Researcher: The target is a bacterial DUF1667 domain-containing protein, with this sequence: MSKKVIITCINCPMGCEVELTVENEKIISIEGNRCPAGKEYVKEEYYNPTRILTTTMRVKNGVLPVIPVKSSKPIPKNKLKEAMIKTAEKEIEAPIRINEVLIENIVDTEADIVASRSLDKNL

The starting minibinder is: SSDEMIDKLIELVKKYVKDEKERKEYVEQLEIVKELPEPKFQARQIAYVVLEVMDDEMREEFMEFM

Folding the sequences together gives this model.
Amino acid sequence: MSKKVIITCINCPMGCEVELTVENEKIISIEGNRCPAGKEYVKEEYYNPTRILTTTMRVKNGVLPVIPVKSSKPIPKNKLKEAMIKTAEKEIEAPIRINEVLIENIVDTEADIVASRSLDKNL
Amino acid sequence: SSDEMIDKLIELVKKYVKDEKERKEYVEQLEIVKELPEPKFQARQIAYVVLEVMDDEMREEFMEFM
């Protein structure tokens, strides 16, 4: 039995809602895209979704107790929860510089976790 | 509660974040935060959204909810 999946194409400001019909985990039809690029975008989004992880990490001796962090490149969507847990488990020492690598190769994605801002040491 | 705070943050993201991609990704990741096992971790995610994502108007509305 097939199922319907809706993915919003973000290749242009139009934000087309593209409807995919999926059977046996394969796309069998695509409707609602306005250009070939939209069709390719939703295929990639369906088969291999990736996201920039955006979360926080604990900070020791900082002017704030947490710092925002992000992944250095998109990681598989299905690894986001595991990555969030790993960032929650680690505490880092202030001071921290923007773009400093705080965790290398998060959850075997080849992406690093980097600081989204600087954070000064508490005196 | 932490779930109530996260739900309010999701509401505010939907109301104030205009960029469709950013809005979708913030909501997705806040929903994941709700599923995490540790209340301290949930609180850190709430702080992140309040401090780094919100503009002044959004922040004021969240603080009034608090």

All structures and binding outcomes here are predictions from modelled complexes, not measurements.

The first trial puts Lys21Arg, Leu36Gly and Glu52Leu into the binder. What happens?

Modeller: Predicted binding is greatly reduced, and the variant cannot be placed reliably. Originally, binder Lys21 touches the target's Ile10, loop residue Leu36 meets its Lys81, and Glu52 forms a salt bridge with its Arg117. Glycine removes a side chain and leucine a charge, so either could contribute.

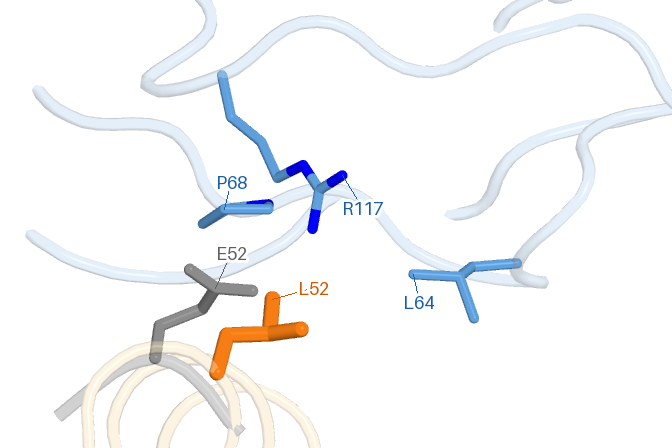
Glu52Leu near target Leu64, Pro68 and Arg117, with the old side chain gray, the new one orange and target residues blue. Each close-up shows one of several predicted models, with close polar atoms joined by dashes; the text goes by what most predictions agree on, which may be fewer bonds.

Researcher: What about Glu20Asp, Gln29Thr and Glu52Asp?

Modeller: That ranks worse, with an uncertain pose. Gln29, on the binder's second helix, hydrogen-bonds to the target backbone at Ile52 and Thr54. All three replacements are shorter and may fall short of their partners, though Glu20 has little contact to lose.

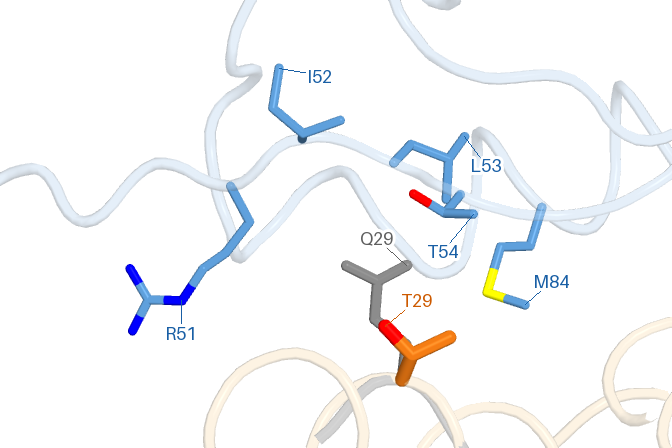
Gln29Thr beside target Ile52, Thr54 and Met84.

Researcher: And Phe41Trp alone, on the third helix?

Modeller: Predicted binding is essentially unchanged. Phenylalanine rests against the target's Ala88, and the larger ring also reaches Ile85, without evident benefit.

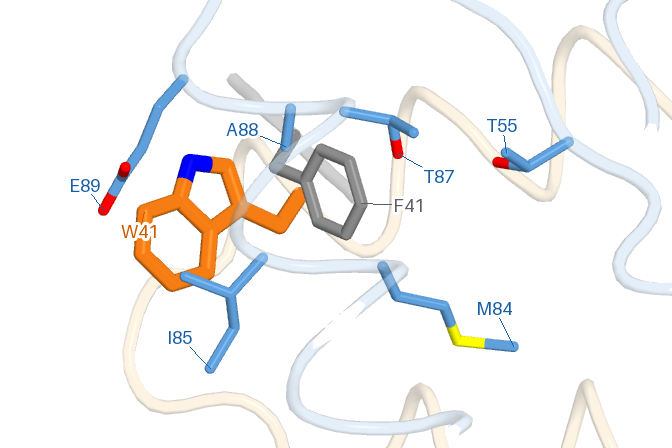
Phe41Trp near target Met84, Ile85 and Ala88.

Researcher: How does Tyr48Arg fare on that helix?

Modeller: It is expected to reduce affinity, and no dependable pose emerges. The tyrosine lies against the target's Thr54, Thr56 and Pro68, a surface that probably suits a flat ring better than a flexible, charged chain.

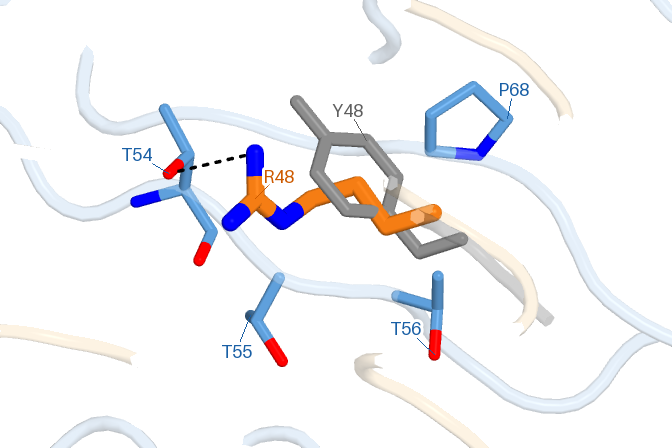
Tyr48Arg beside target Thr54, Thr56 and Pro68.

Researcher: What does Gln29Trp do?

Modeller: The design ranks worse, and its placement is unclear. Tryptophan lacks the amide suited to bonding with the target backbone, and its bulk may crowd the space by the target's Met84.

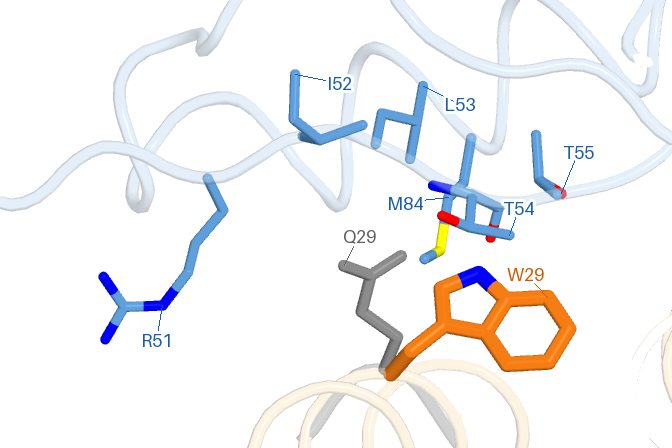
Gln29Trp laid onto the earlier pose, near target Ile52, Thr54 and Met84.

Researcher: Next come Glu28Lys, Ile32Val and Glu35Leu, all on the second helix.

Modeller: Predicted binding is reduced, without a trustworthy pose. Binder Glu28 pairs with the target's Arg51 and Lys77, and Glu35 with its Lys81, so reversing one charge and removing the other plausibly hurts. Valine also trims the side chain that meets the target's Leu80, Lys81 and Met84.

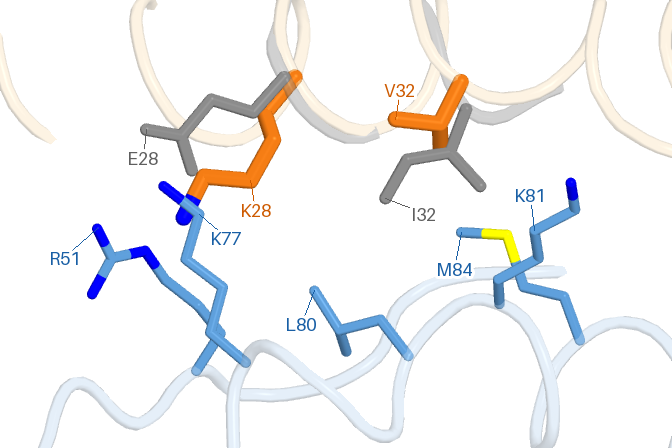
Ile32Val and Glu28Lys laid onto the earlier pose, near target Arg51, Lys77, Leu80 and Met84.

Researcher: What about Lys24Leu, Gln29Asn and Phe41Trp together?

Modeller: These are expected to enhance affinity greatly, and this design becomes the current lead. Binder Lys24 paired with the target's Glu45 but sat near its like-charged Arg51. Leucine gives up both the salt bridge and the repulsion, and leans on Arg51. Asn29 keeps the backbone hydrogen bonds while nestling against the target's Leu53 and Thr54, and binder Glu25 gains a bond to the target's Ile52 backbone. Trp41 again reaches the target's Ile85. Since it was neutral alone, I infer that the gain comes from the other mutations or the combination.

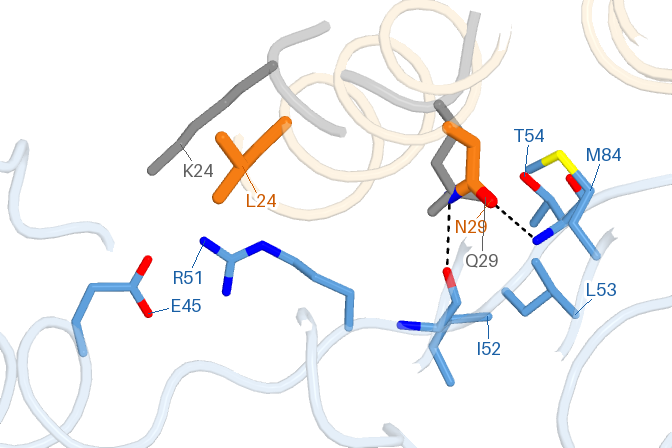
Gln29Asn and Lys24Leu near target Glu45, Arg51, Ile52, Leu53 and Thr54.

Researcher: On that lead, what does Tyr48Ala do?

Modeller: Predicted binding falls sharply. The ring spans the target's Thr54, Thr55 and Pro68, whereas alanine reaches only Thr55, presumably leaving a gap.

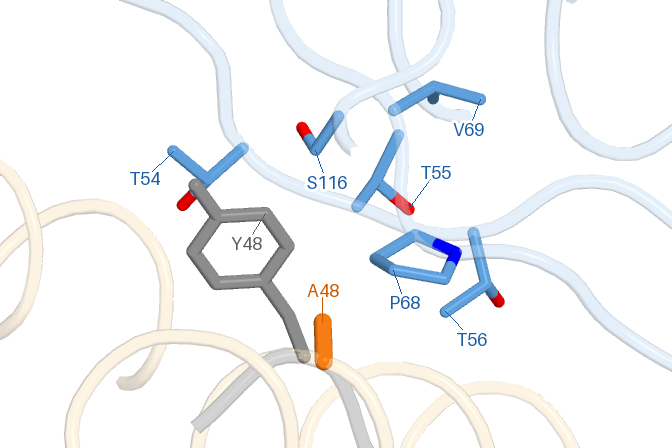
Tyr48Ala beside target Thr54, Thr55 and Pro68.

Researcher: And Glu20Ile, Trp41Asp and Tyr48Trp?

Modeller: The combination ranks worse. Binder Ile20 still meets the target's Ile10, and Trp48 keeps the tyrosine's contacts while adding a backbone hydrogen bond with target Thr56. Asp41, however, loses hold of the target's Ile85 and Ala88. A charge facing that nonpolar patch is the likeliest cost, though it is not isolated.

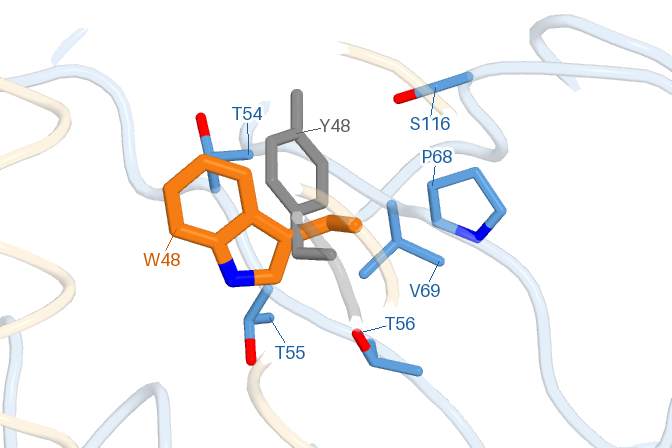
Tyr48Trp near target Thr54, Thr55, Thr56 and Pro68.

Researcher: How about Glu25Phe, Ile32Val and Val33Phe?

Modeller: They are expected to reduce affinity greatly, and the pose is unresolved. Phe25 cannot offer a side-chain hydrogen bond to the target's Ile52. Near the target's Met84, binder position 32 shrinks while 33, previously only grazing it, grows. Any of these could spoil the fit.

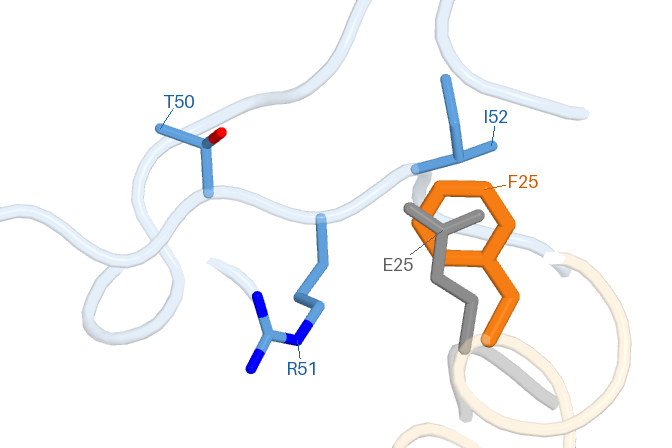
Glu25Phe laid onto the earlier pose, beside target Thr50, Arg51 and Ile52.

Researcher: What about Glu25Ser by itself?

Modeller: Predicted binding is improved, so this becomes the current lead. Serine drops the contact with the target's Arg51 but still touches Ile52 and bonds to its backbone. A small polar group may do that job with less crowding. Elsewhere, binder Trp41 gains the target's Met84 and Glu52 its Ser116, although Glu28 loses its salt bridge to Arg51.

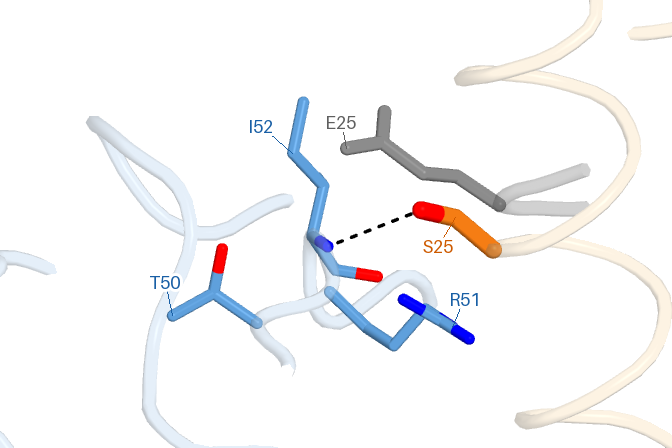
Glu25Ser beside target Thr50, Arg51 and Ile52.

Researcher: What does Tyr48Ala do in this background?

Modeller: It ranks far worse here too. Contact with the target's Thr54 and Pro68 disappears, and binder Asn29 loses its bond to the Thr54 backbone. The ring may therefore help seat the neighbouring helix.

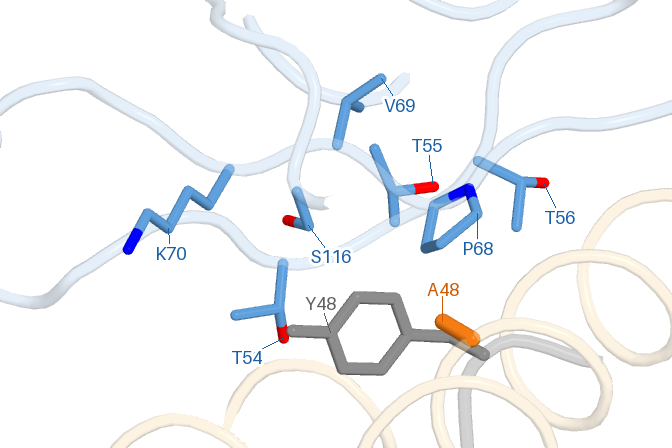
Tyr48Ala near target Thr54, Thr55, Pro68 and Val69.

Researcher: Next are Leu24Glu, Ile32Leu and Gln45Ser.

Modeller: Predicted binding drops steeply, and the model settles on no reliable arrangement. Glutamate might seem a match for the target's Arg51, but it replaces a nonpolar contact. Leu32 changes the shape facing the target's Leu80 and Met84, and Ser45 may be too short for glutamine's bond to the target's Thr54 backbone. Their effects cannot be separated.

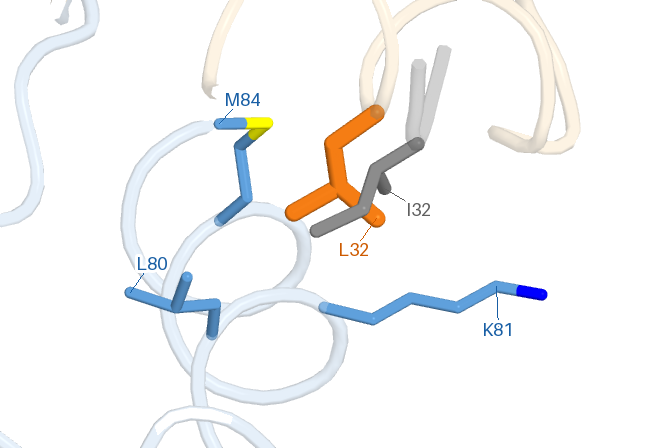
Ile32Leu beside target Leu80, Lys81 and Met84.

Researcher: And Glu20Ala, Asn29His and Glu52Trp?

Modeller: These rank worse, and the binder shifts. His29 retains the backbone bonds but loses the target's Leu53. Ala20 only brushes the target's Ile10, and Trp52 trades the salt bridge with target Arg117 for contact with Leu64. Binder Leu24 and Ser25 also lose their partners.

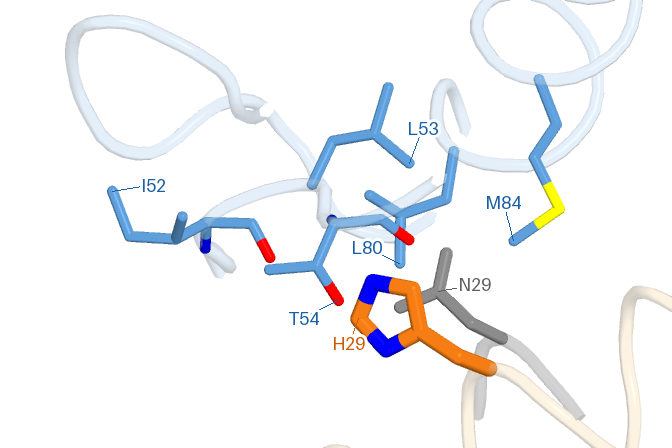
Asn29His near target Ile52, Leu53, Thr54 and Met84.

Researcher: What follows from Ser25Lys, Ile32Leu and Glu52Tyr?

Modeller: A large reduction in affinity is expected, again with a shifted pose. Lys25 makes no lasting contact, perhaps repelled by the target's Arg51. Tyr52 touches the target's Pro68 and Arg117 but cannot form the salt bridge. Leu32 keeps the same partners as isoleucine, so the contacts point more to the other two mutations.

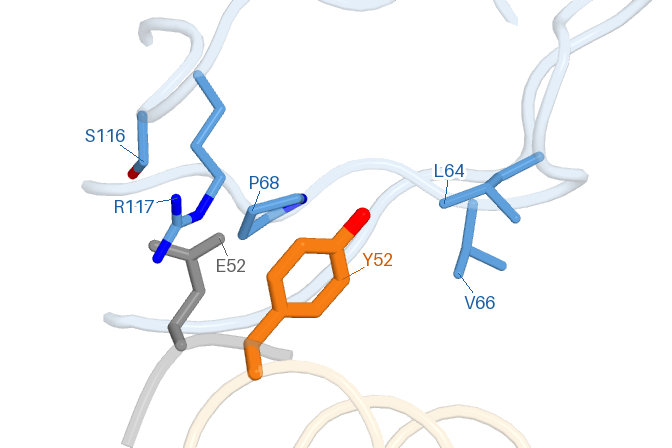
Glu52Tyr near target Pro68, Ser116 and Arg117.

Researcher: How do Asn29Gln, Leu36Glu and Leu51Lys fare?

Modeller: Predicted binding is reduced, even though Gln29 keeps the hydrogen bonds and Glu36 adds a salt bridge to the target's Lys81. Binder Leu51, on the third helix, had met the target's Pro68 and made a backbone hydrogen bond with its Arg117, whereas lysine merely skims target Val66. That loss, or the longer reach of Gln29, may outweigh the new charge pair.

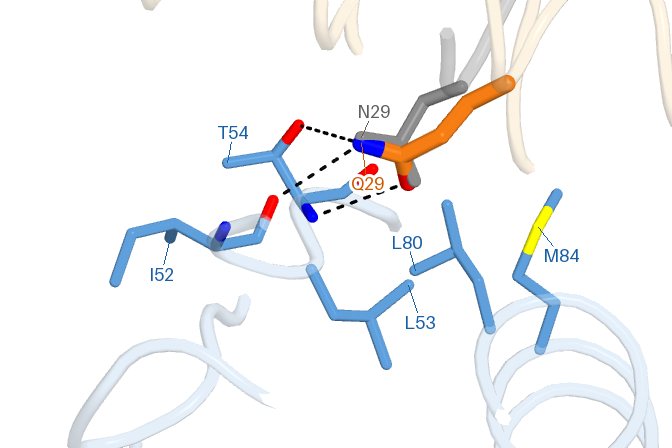
Asn29Gln beside target Ile52, Leu53, Thr54 and Leu80.

Researcher: And Glu20Leu, Asn29Phe and Gln45Asn?

Modeller: The design ranks far worse, and its pose moves. Phe29 touches the target's Thr54, Thr55 and Met84 but makes none of asparagine's hydrogen bonds. Asn45 bonds to target Thr56 instead of the Thr54 backbone, and Leu20 keeps the target's Ile10 but not Thr8. Binder Ser25 also lets go of target Ile52, suggesting that this polar network holds the helices in register.

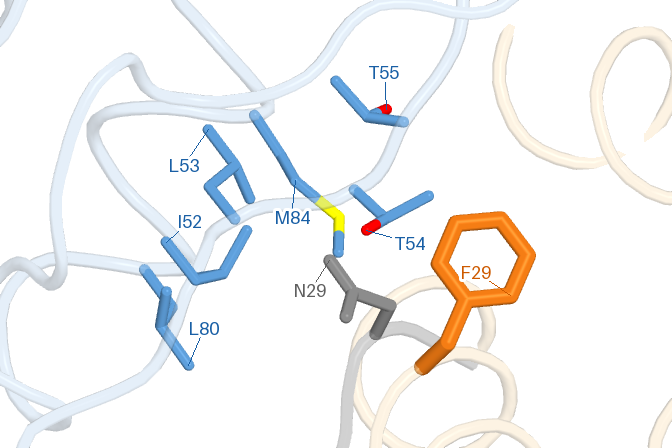
Asn29Phe near target Ile52, Thr54, Thr55 and Met84.

Researcher: Which design is best overall?

Modeller: The one carrying Lys24Leu, Glu25Ser, Gln29Asn and Phe41Trp. It ranks far better than the start, and its interface is predicted with confidence.

Its sequence is: SSDEMIDKLIELVKKYVKDEKERLSYVENLEIVKELPEPKWQARQIAYVVLEVMDDEMREEFMEFM

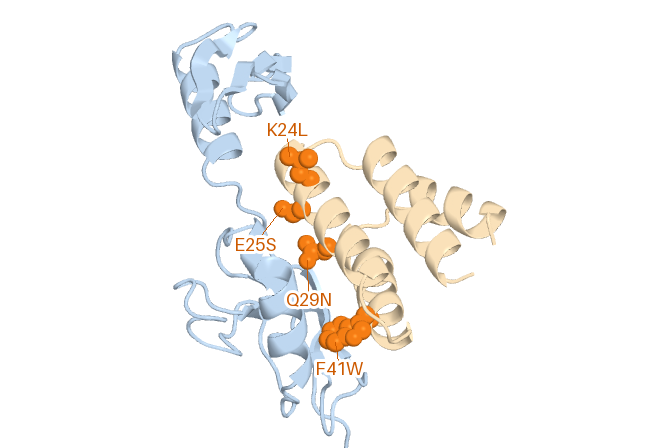
The final complex, with the target pale blue, the binder pale orange and side chains that differ from the start as orange spheres.

Researcher: So what does this target want from a binder?

Modeller: The predictions favor polar side chains that hydrogen-bond to its backbone at Ile52 and Thr54: small ones at binder positions 25 and 29, as in Ser25 and Asn29, supported by Gln45. They also favor an aromatic ring at 48 covering the target's Thr54, Thr55 and Pro68, where alanine and arginine each cost predicted affinity.

Around that core, the best design has nonpolar groups: Leu24 against the target's Arg51, Ile32 against Leu80 and Met84, Trp41 against Ile85 and Ala88, and Leu51 against Pro68. Phenylalanine served equally well at 41 in the starting design. Binder glutamates 28, 35 and 52 meet the target's Lys77, Lys81 and Arg117.

The predictions argue against large rings at 25 or 29, charges at 41 or 51, and removing those glutamates. Apart from tryptophan at 29, those warnings come from combined mutations, so they are less certain than the evidence for Ser25 and the ring at 48.